Researcher: The target is a thioredoxin domain-containing protein from Polysphondylium violaceum.

Target sequence: MSIIEIKSASQFDEELSTNELVIIYYTAKWCRAIGPAVRVLGEDNPSVIFLKVDIDLVSDHPLVKSVTSLPHFVSRKNGVEIEEFTGASPDNLKKMIAELVK

Starting minibinder: NREELEREILPLLKEAKRLAEKTSDPEEVENLIWLYMTKIYRVAKAFGVGDEYDEDKLRSIVENYLQ

Co-folded model of the target and the binder:
């Protein structure tokens, strides 16, 4: 499983603390067009854990409250944020993964 | 009602156009489009009609205004 769907703030915190290489994929019902590309990239890069966060479902988490534009992607390595970008860009996501796994 | 929704959306579109006119960078314009699609969706959701606004519709609304 390359994508974990986050259903609660406590689950989000658990996954952030447990996994070394994380990409947070912030989304909502209206902006799912990049979803297939995220799925393929997650399958191709199993060392990276994708956390899919619907900001309308997990609205009470501080990181979610700070998201102003969607879709938004943040990479983290051992709990430290490395990069972020907004928009449905598979090319930017590929670059984010490549940097994260270095 | 729909008229109120349109009155709430129009200032967002005007702001998006004003900001887009200040840059020549296509990536910055694309980021503005996503930002204002997000803002418009939140207004539509507050009016109880979020389900009527998918990604294609939101992009069309913003892009047509920026032309």
């Amino acid at each position: 499983m390359s994508i974990i769907e986050i259903k609660s703030a406590s689950q989000f915190d658990e996954e952030l603390s447990t996994n070394e290489l994380v990409i947070i994929y912030y989304t909502a019902k209206w902006c799912r067009a990049i979803g297939p590309a995220v799925r393929v990239l997650g399958e191709d890069n199993p060392s990276v854990i994708f956390l899919k966060v619907d900001i309308d479902l997990v609205s009470d988490h501080p990181l979610v409250k700070s998201v102003t534009s969607l879709p938004h992607f943040v990479s983290r390595k051992n709990g430290v944020e490395i990069e972020e970008f907004t928009g449905a860009s598979p090319d930017n996501l590929k670059k984010m993964i490549a940097e994260l796994v270095k | 009602n729909r008229e109120e929704l349109e009155r709430e959306i129009l200032p967002l579109l005007k702001e998006a156009k004003r900001l887009a006119e200040k840059t020549s960078d296509p990536e910055e314009v694309e980021n503005l489009i996503w930002l204002y699609m997000t803002k418009i969706y939140r207004v539509a959701k507050a009016f109880g009609v979020g389900d009527e606004y998918d990604e294609d519709k939101l992009r069309s609304i913003v892009e047509n205004y920026l032309q």

Modeller: Every structure and binding outcome here is a computed prediction, not a measurement.

Researcher: The first round makes N31->Y, Y41->I and E55->V in the binder. N31 grazes the target's S69 and T86, and Y41 rests against its W30. E55 lies against target W30 and C31 and shares a backbone hydrogen bond with W30. What happens?

Modeller: The variant ranks far lower, with no reliable bound structure, so the starting design remains the reference. Two neighbours of W30 become shorter and branched, which may spoil the fit, but no single mutation can be blamed.

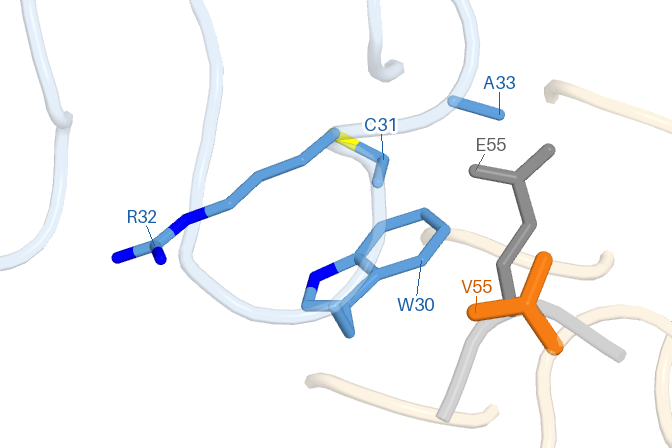
E55->V near target W30, C31, R32 and A33, with the old side chain gray, the new one orange and target residues blue. Here and below, any dashes link polar atoms that lie close in one sampled model; the text goes by what most predictions agree on, which may be fewer bonds.

Researcher: Next come M37->I, Y41->R and Y53->V. Binder M37 and Y41 both pack against target W30, while Y53, in a loop, only brushes it.

Modeller: That brings a large predicted loss, and the binder cannot be placed with confidence. Tryptophan has a broad, mostly nonpolar ring, and reshaping its surroundings while adding a charge could leave it poorly covered.

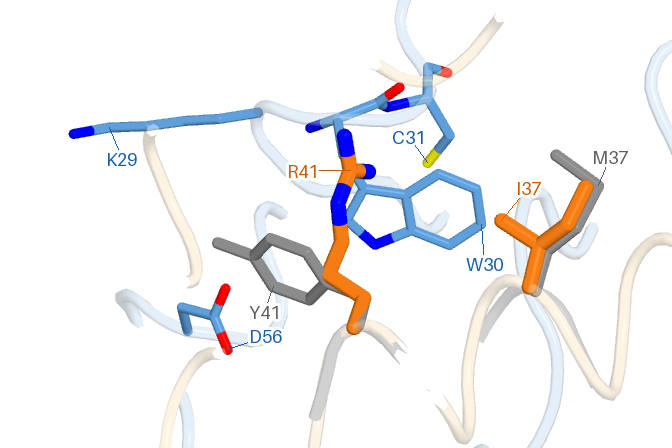
Y41->R and M37->I, overlaid on the reference pose, near target K29, W30, C31 and D56.

Researcher: What about T38->L, Y41->F and E55->M? Besides the contacts at 41 and 55, this involves binder T38, which touches target W30, S69 and L70 and hydrogen bonds to the L70 backbone.

Modeller: Predicted affinity decreases sharply, leaving no trustworthy pose. Leucine is bulkier than threonine and has no hydroxyl to offer the target backbone. That is a plausible cost, though the other mutations may contribute.

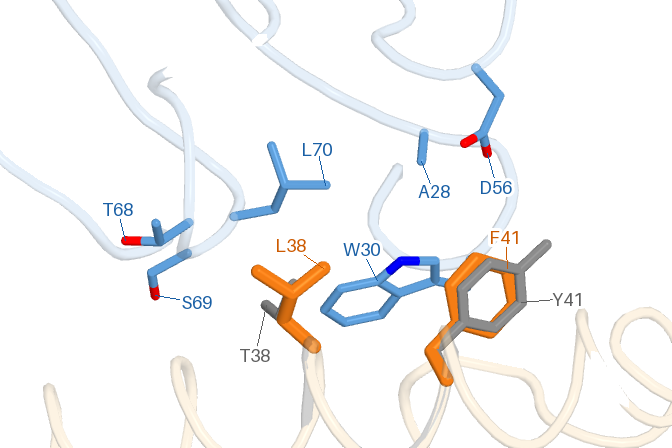
T38->L and Y41->F, overlaid on the reference pose, near target W30, D56, S69 and L70.

Researcher: Now L35->H joins Y41->I and E55->I. Binder L35 sits against target S69 and hydrogen bonds to it through its own backbone.

Modeller: This also ranks far lower, and its placement is uncertain. Histidine could in principle keep a backbone bond, so altered packing is a possible cause, whether at 35 or around target W30.

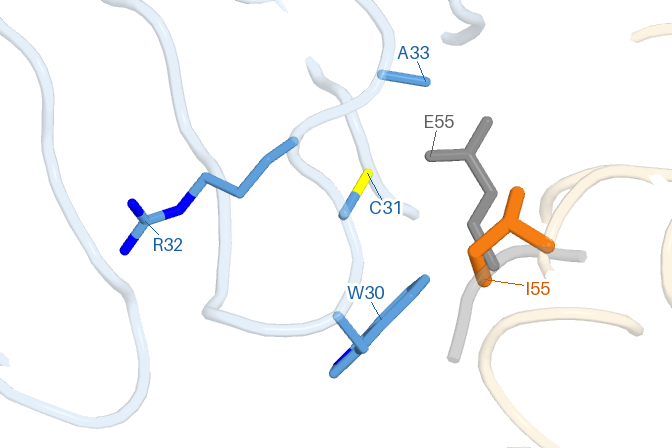
E55->I beside target W30, C31, R32 and A33.

Researcher: Take E55->S alone, changing the binder residue that meets target W30 and C31.

Modeller: The predicted loss is large, with no dependable complex. This one does isolate position 55. Serine has the same backbone groups as glutamate, so the result suggests that the side chain's reach or charge matters.

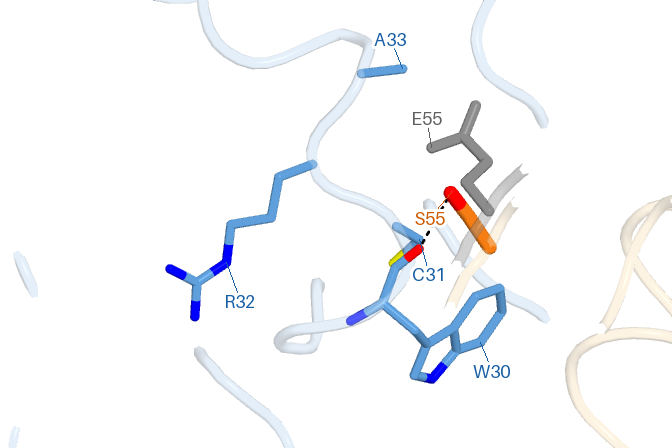
E55->S beside target W30, C31, R32 and A33.

Researcher: And E55->K, which puts a long, positive side chain at that same contact?

Modeller: It ranks far below the reference, again without a credible pose, so length alone seems insufficient. The target's R32 and A33 begin a helix nearby, and the exposed backbone NH groups at a helix start generally suit a negative charge.

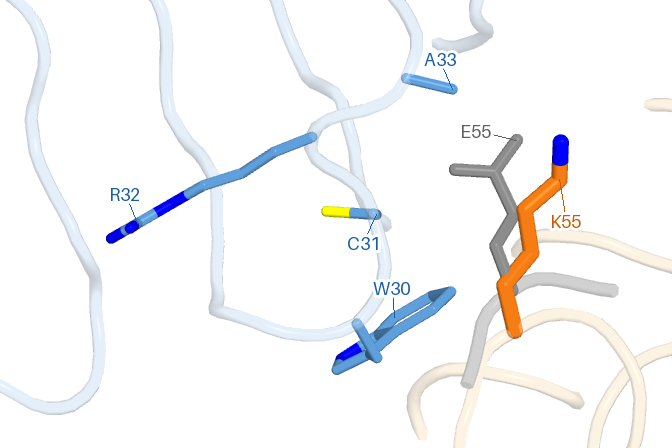
E55->K beside target W30, C31, R32 and A33.

Researcher: The next round has M37->V, Y53->W and D54->I. M37 packs against target W30, which the binder's loop residues Y53 and D54 touch only lightly.

Modeller: Predicted affinity falls steeply, and no clear binding arrangement emerges. Valine may not reach as far as methionine, or the new hydrophobic residues may distort the loop leading to binder E55.

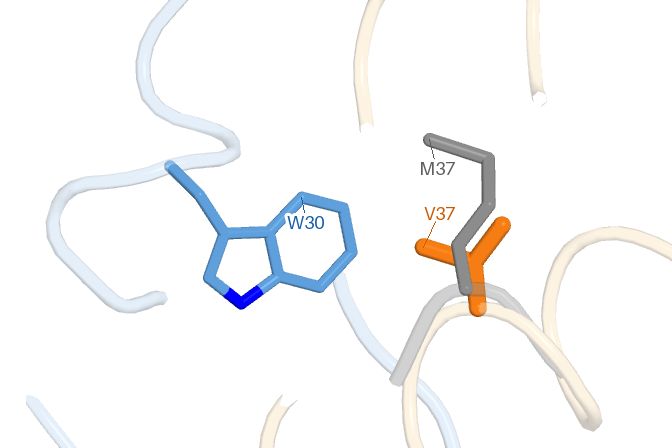
M37->V next to target W30.

Researcher: How does L58->V fare? L58 leans on target W30 from the binder's third helix.

Modeller: It ranks far lower, and the pose becomes unreliable. Valine is still nonpolar, but it is shorter and less comfortable in a helix. I infer that this position needs the right shape as well as hydrophobicity.

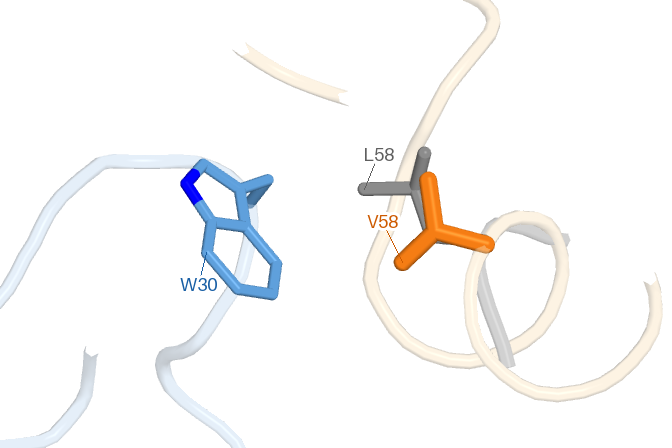
L58->V next to target W30.

Researcher: Consider M37->F, T38->S and E55->Y. All three original residues touch target W30, and T38 also bonds to the target's L70 backbone.

Modeller: The result is a large predicted loss without a convincing complex. Serine keeps a hydroxyl but gives up a methyl group, while the new rings may crowd W30. Their effects cannot be separated.

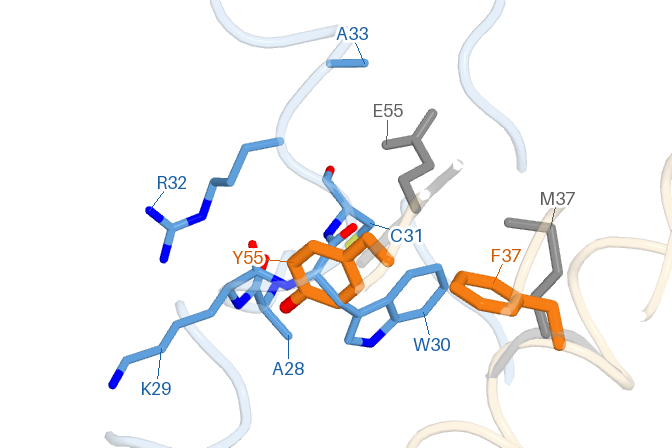
E55->Y and M37->F, overlaid on the reference pose, near target W30, C31, R32 and A33.

Researcher: Then P11->G, E27->Q and R42->K. Binder P11 has no lasting target contact, E27 skims target N92, and R42 skims target I55 and V67.

Modeller: Predicted affinity increases, and this becomes the reference, with all three mutations carried forward. G11 and Q27 make no consistent target contact, and K42 lightly touches target V67 and T68. These contacts don't explain the gain, and no one mutation earns the credit.

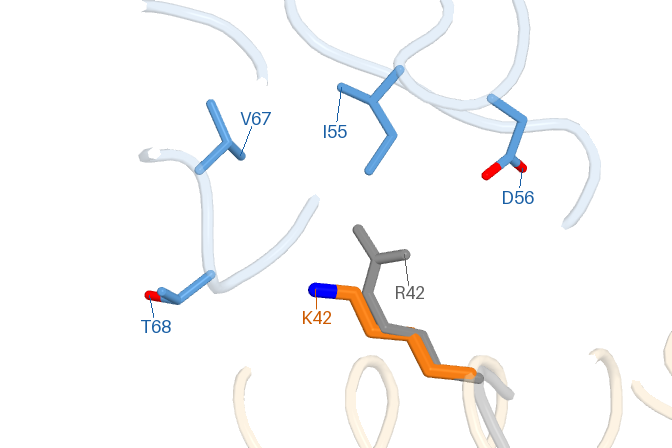
R42->K near target I55, D56, V67 and T68.

Researcher: On that reference, what does Y41->F do alone? It removes the hydroxyl from a ring that lies against target W30.

Modeller: It ranks about level, so the reference keeps tyrosine. F41 still packs against W30, suggesting that the hydroxyl is dispensable. Elsewhere, binder L35 loses its packing with target T68, T38 its packing with target L70, and D51 its salt bridge to target K29, at no evident net cost.

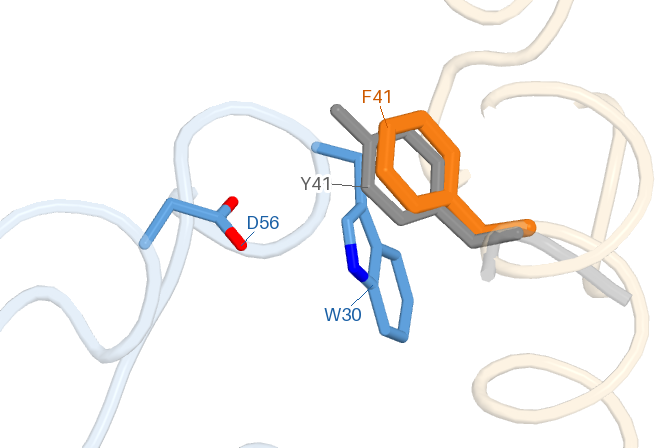
Y41->F near target W30 and D56.

Researcher: Next are L35->A, M37->Q and E55->A. In this reference, L35 touches target T68 as well as S69, and M37 touches W30. E55 adds a hydrogen bond to the target's A33 backbone to its W30 and C31 contacts.

Modeller: The variant ranks far lower and has no well-defined pose. The alanines remove packing surface and a carboxylate, while glutamine makes a neighbour of W30 more polar. Together they probably weaken several parts of the interface.

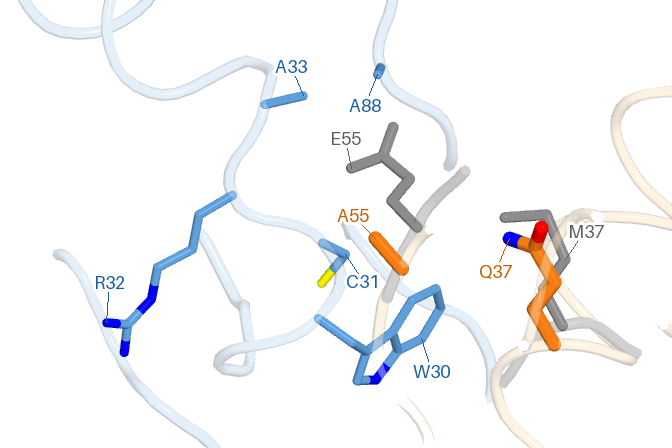
E55->A and M37->Q near target W30, C31, R32, A33 and A88.

Researcher: What of M37->Q, K45->E and L58->E? Binder M37 and L58 flank target W30, and K45 forms a salt bridge with target D56.

Modeller: Predicted affinity drops a long way, with no reliable placement. E45 would face a like charge, and polar groups would replace nonpolar cover on W30. Either could account for it.

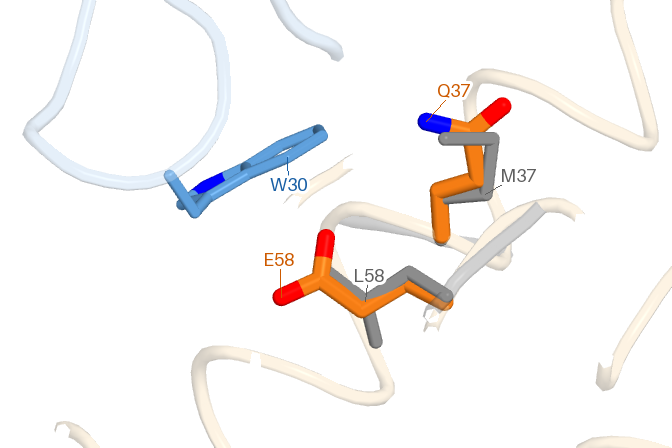
L58->E and M37->Q, overlaid on the reference pose, next to target W30.

Researcher: Now Y41->H alone, changing the ring that rests on target W30.

Modeller: That gives a predicted gain, and the H41 variant becomes the reference. Histidine still packs against W30, although binder D51 loses its salt bridge to target K29. A smaller, polar ring may fit better between W30 and the target's D56, but the contacts don't establish why.

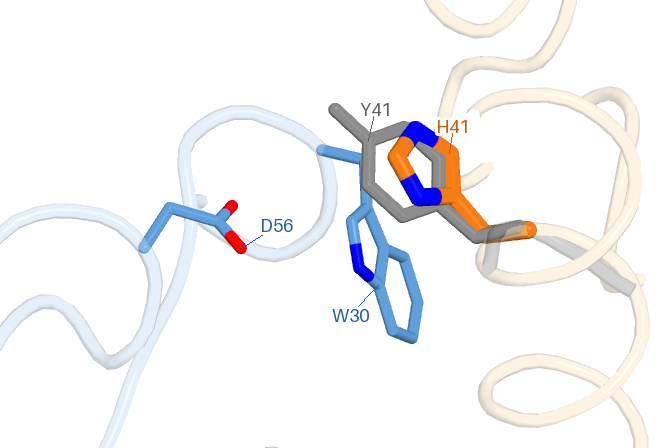
Y41->H near target W30 and D56.

Researcher: The following round combines A16->V, H41->Y and E63->M. H41 contacts target W30, whereas binder A16 and E63 have no regular contact with the target.

Modeller: It ranks far lower, so H41 stays. Y41 packs against W30, and V16 and M63 make no sustained target contact. Restoring tyrosine reverses the previous gain and probably explains part of the drop. The other mutations might disturb the binder's own helices.

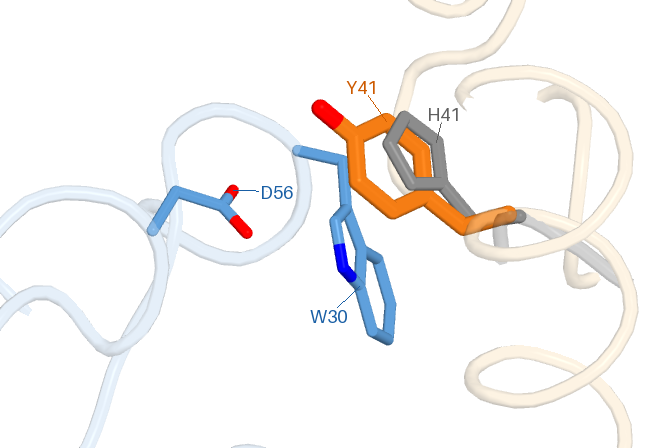
H41->Y near target W30 and D56.

Researcher: And Q27->I, E55->R and L58->K? Here Q27 grazes target N92, and L58 touches target W30. E55 keeps its W30 and C31 contacts and now hydrogen bonds to the backbone of both R32 and A33 on the target.

Modeller: There is a large predicted loss, and the bound structure is uncertain. Arginine cannot accept those hydrogen bonds as glutamate does, and lysine brings charge beside W30. Both are plausible causes, though I27 is not ruled out.

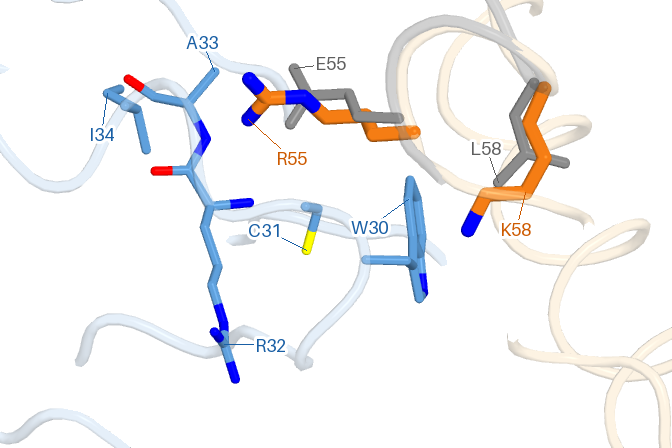
E55->R and L58->K, overlaid on the reference pose, near target W30, C31, R32 and A33.

Researcher: What happens with L35->Q alone? The leucine packs against target T68 and S69, with its backbone bonded to S69.

Modeller: Predicted affinity decreases, and the reference keeps leucine. Q35 retains the backbone hydrogen bond but loses the packing. Leucine's nonpolar bulk therefore seems to add something that the bond alone cannot supply.

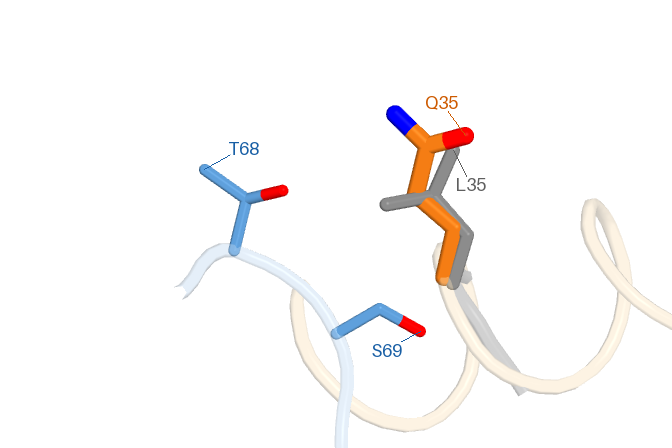
L35->Q beside target T68 and S69.

Researcher: And E55->A alone, at the residue that touches target W30 and C31 and bonds to the backbone of W30, R32 and A33?

Modeller: It ranks lower, so glutamate stays. A55 still touches W30, but the hydrogen bonds and the C31 contact disappear, and binder W34 also stops packing against W30. The glutamate probably anchors this edge and helps position its neighbours.

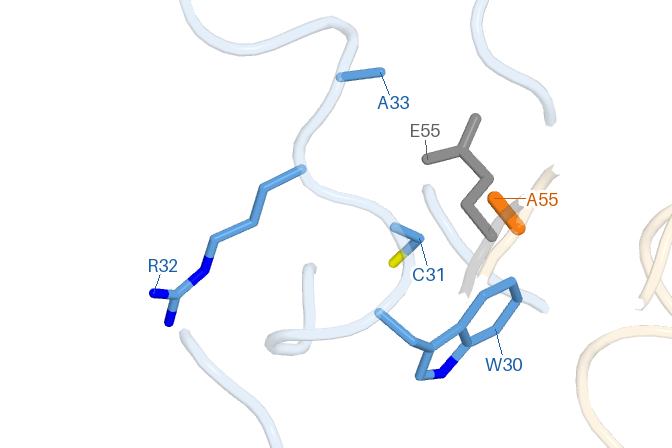
E55->A beside target W30, C31, R32 and A33.

Researcher: Which design is best overall?

Modeller: The one carrying P11->G, E27->Q, Y41->H and R42->K. It ranks far higher than the start and has a confidently predicted interface.

Final minibinder: NREELEREILGLLKEAKRLAEKTSDPQEVENLIWLYMTKIHKVAKAFGVGDEYDEDKLRSIVENYLQ

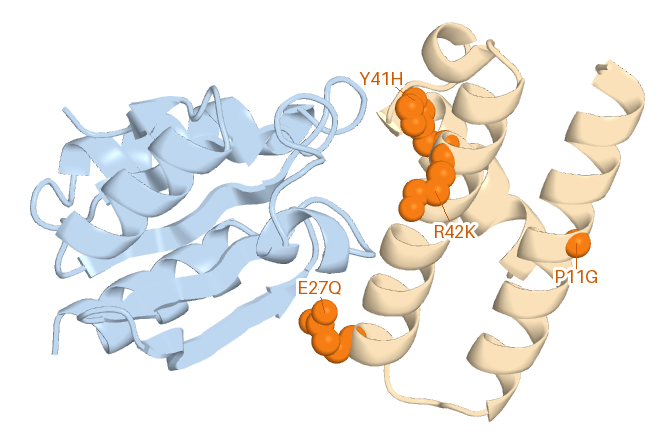
The final complex, with the target pale blue, the binder pale orange and side chains that differ from the start as orange spheres.

Researcher: So what does this target want from a binder?

Modeller: The predictions favor a close-fitting enclosure for target W30, built from binder W34, M37, T38, H41, E55 and L58. At 41, histidine ranks above tyrosine, while phenylalanine roughly matches tyrosine. Glutamate at 55 appears to suit the backbone at the start of the target's helix, and leucine is favored over valine at 58 and over glutamine at 35, where it meets target T68 and S69.

Other features look worth keeping, though none is tested alone. W34 spreads a large ring across target P71, G87 and A88, M37 gives flexible nonpolar cover, T38 offers a hydroxyl to the target's L70 backbone, and K45 pairs a positive charge with target D56. The predictions argue against shortening or reversing the charge of E55, trimming L58, making position 35 polar, or replacing several neighbours of W30 at once.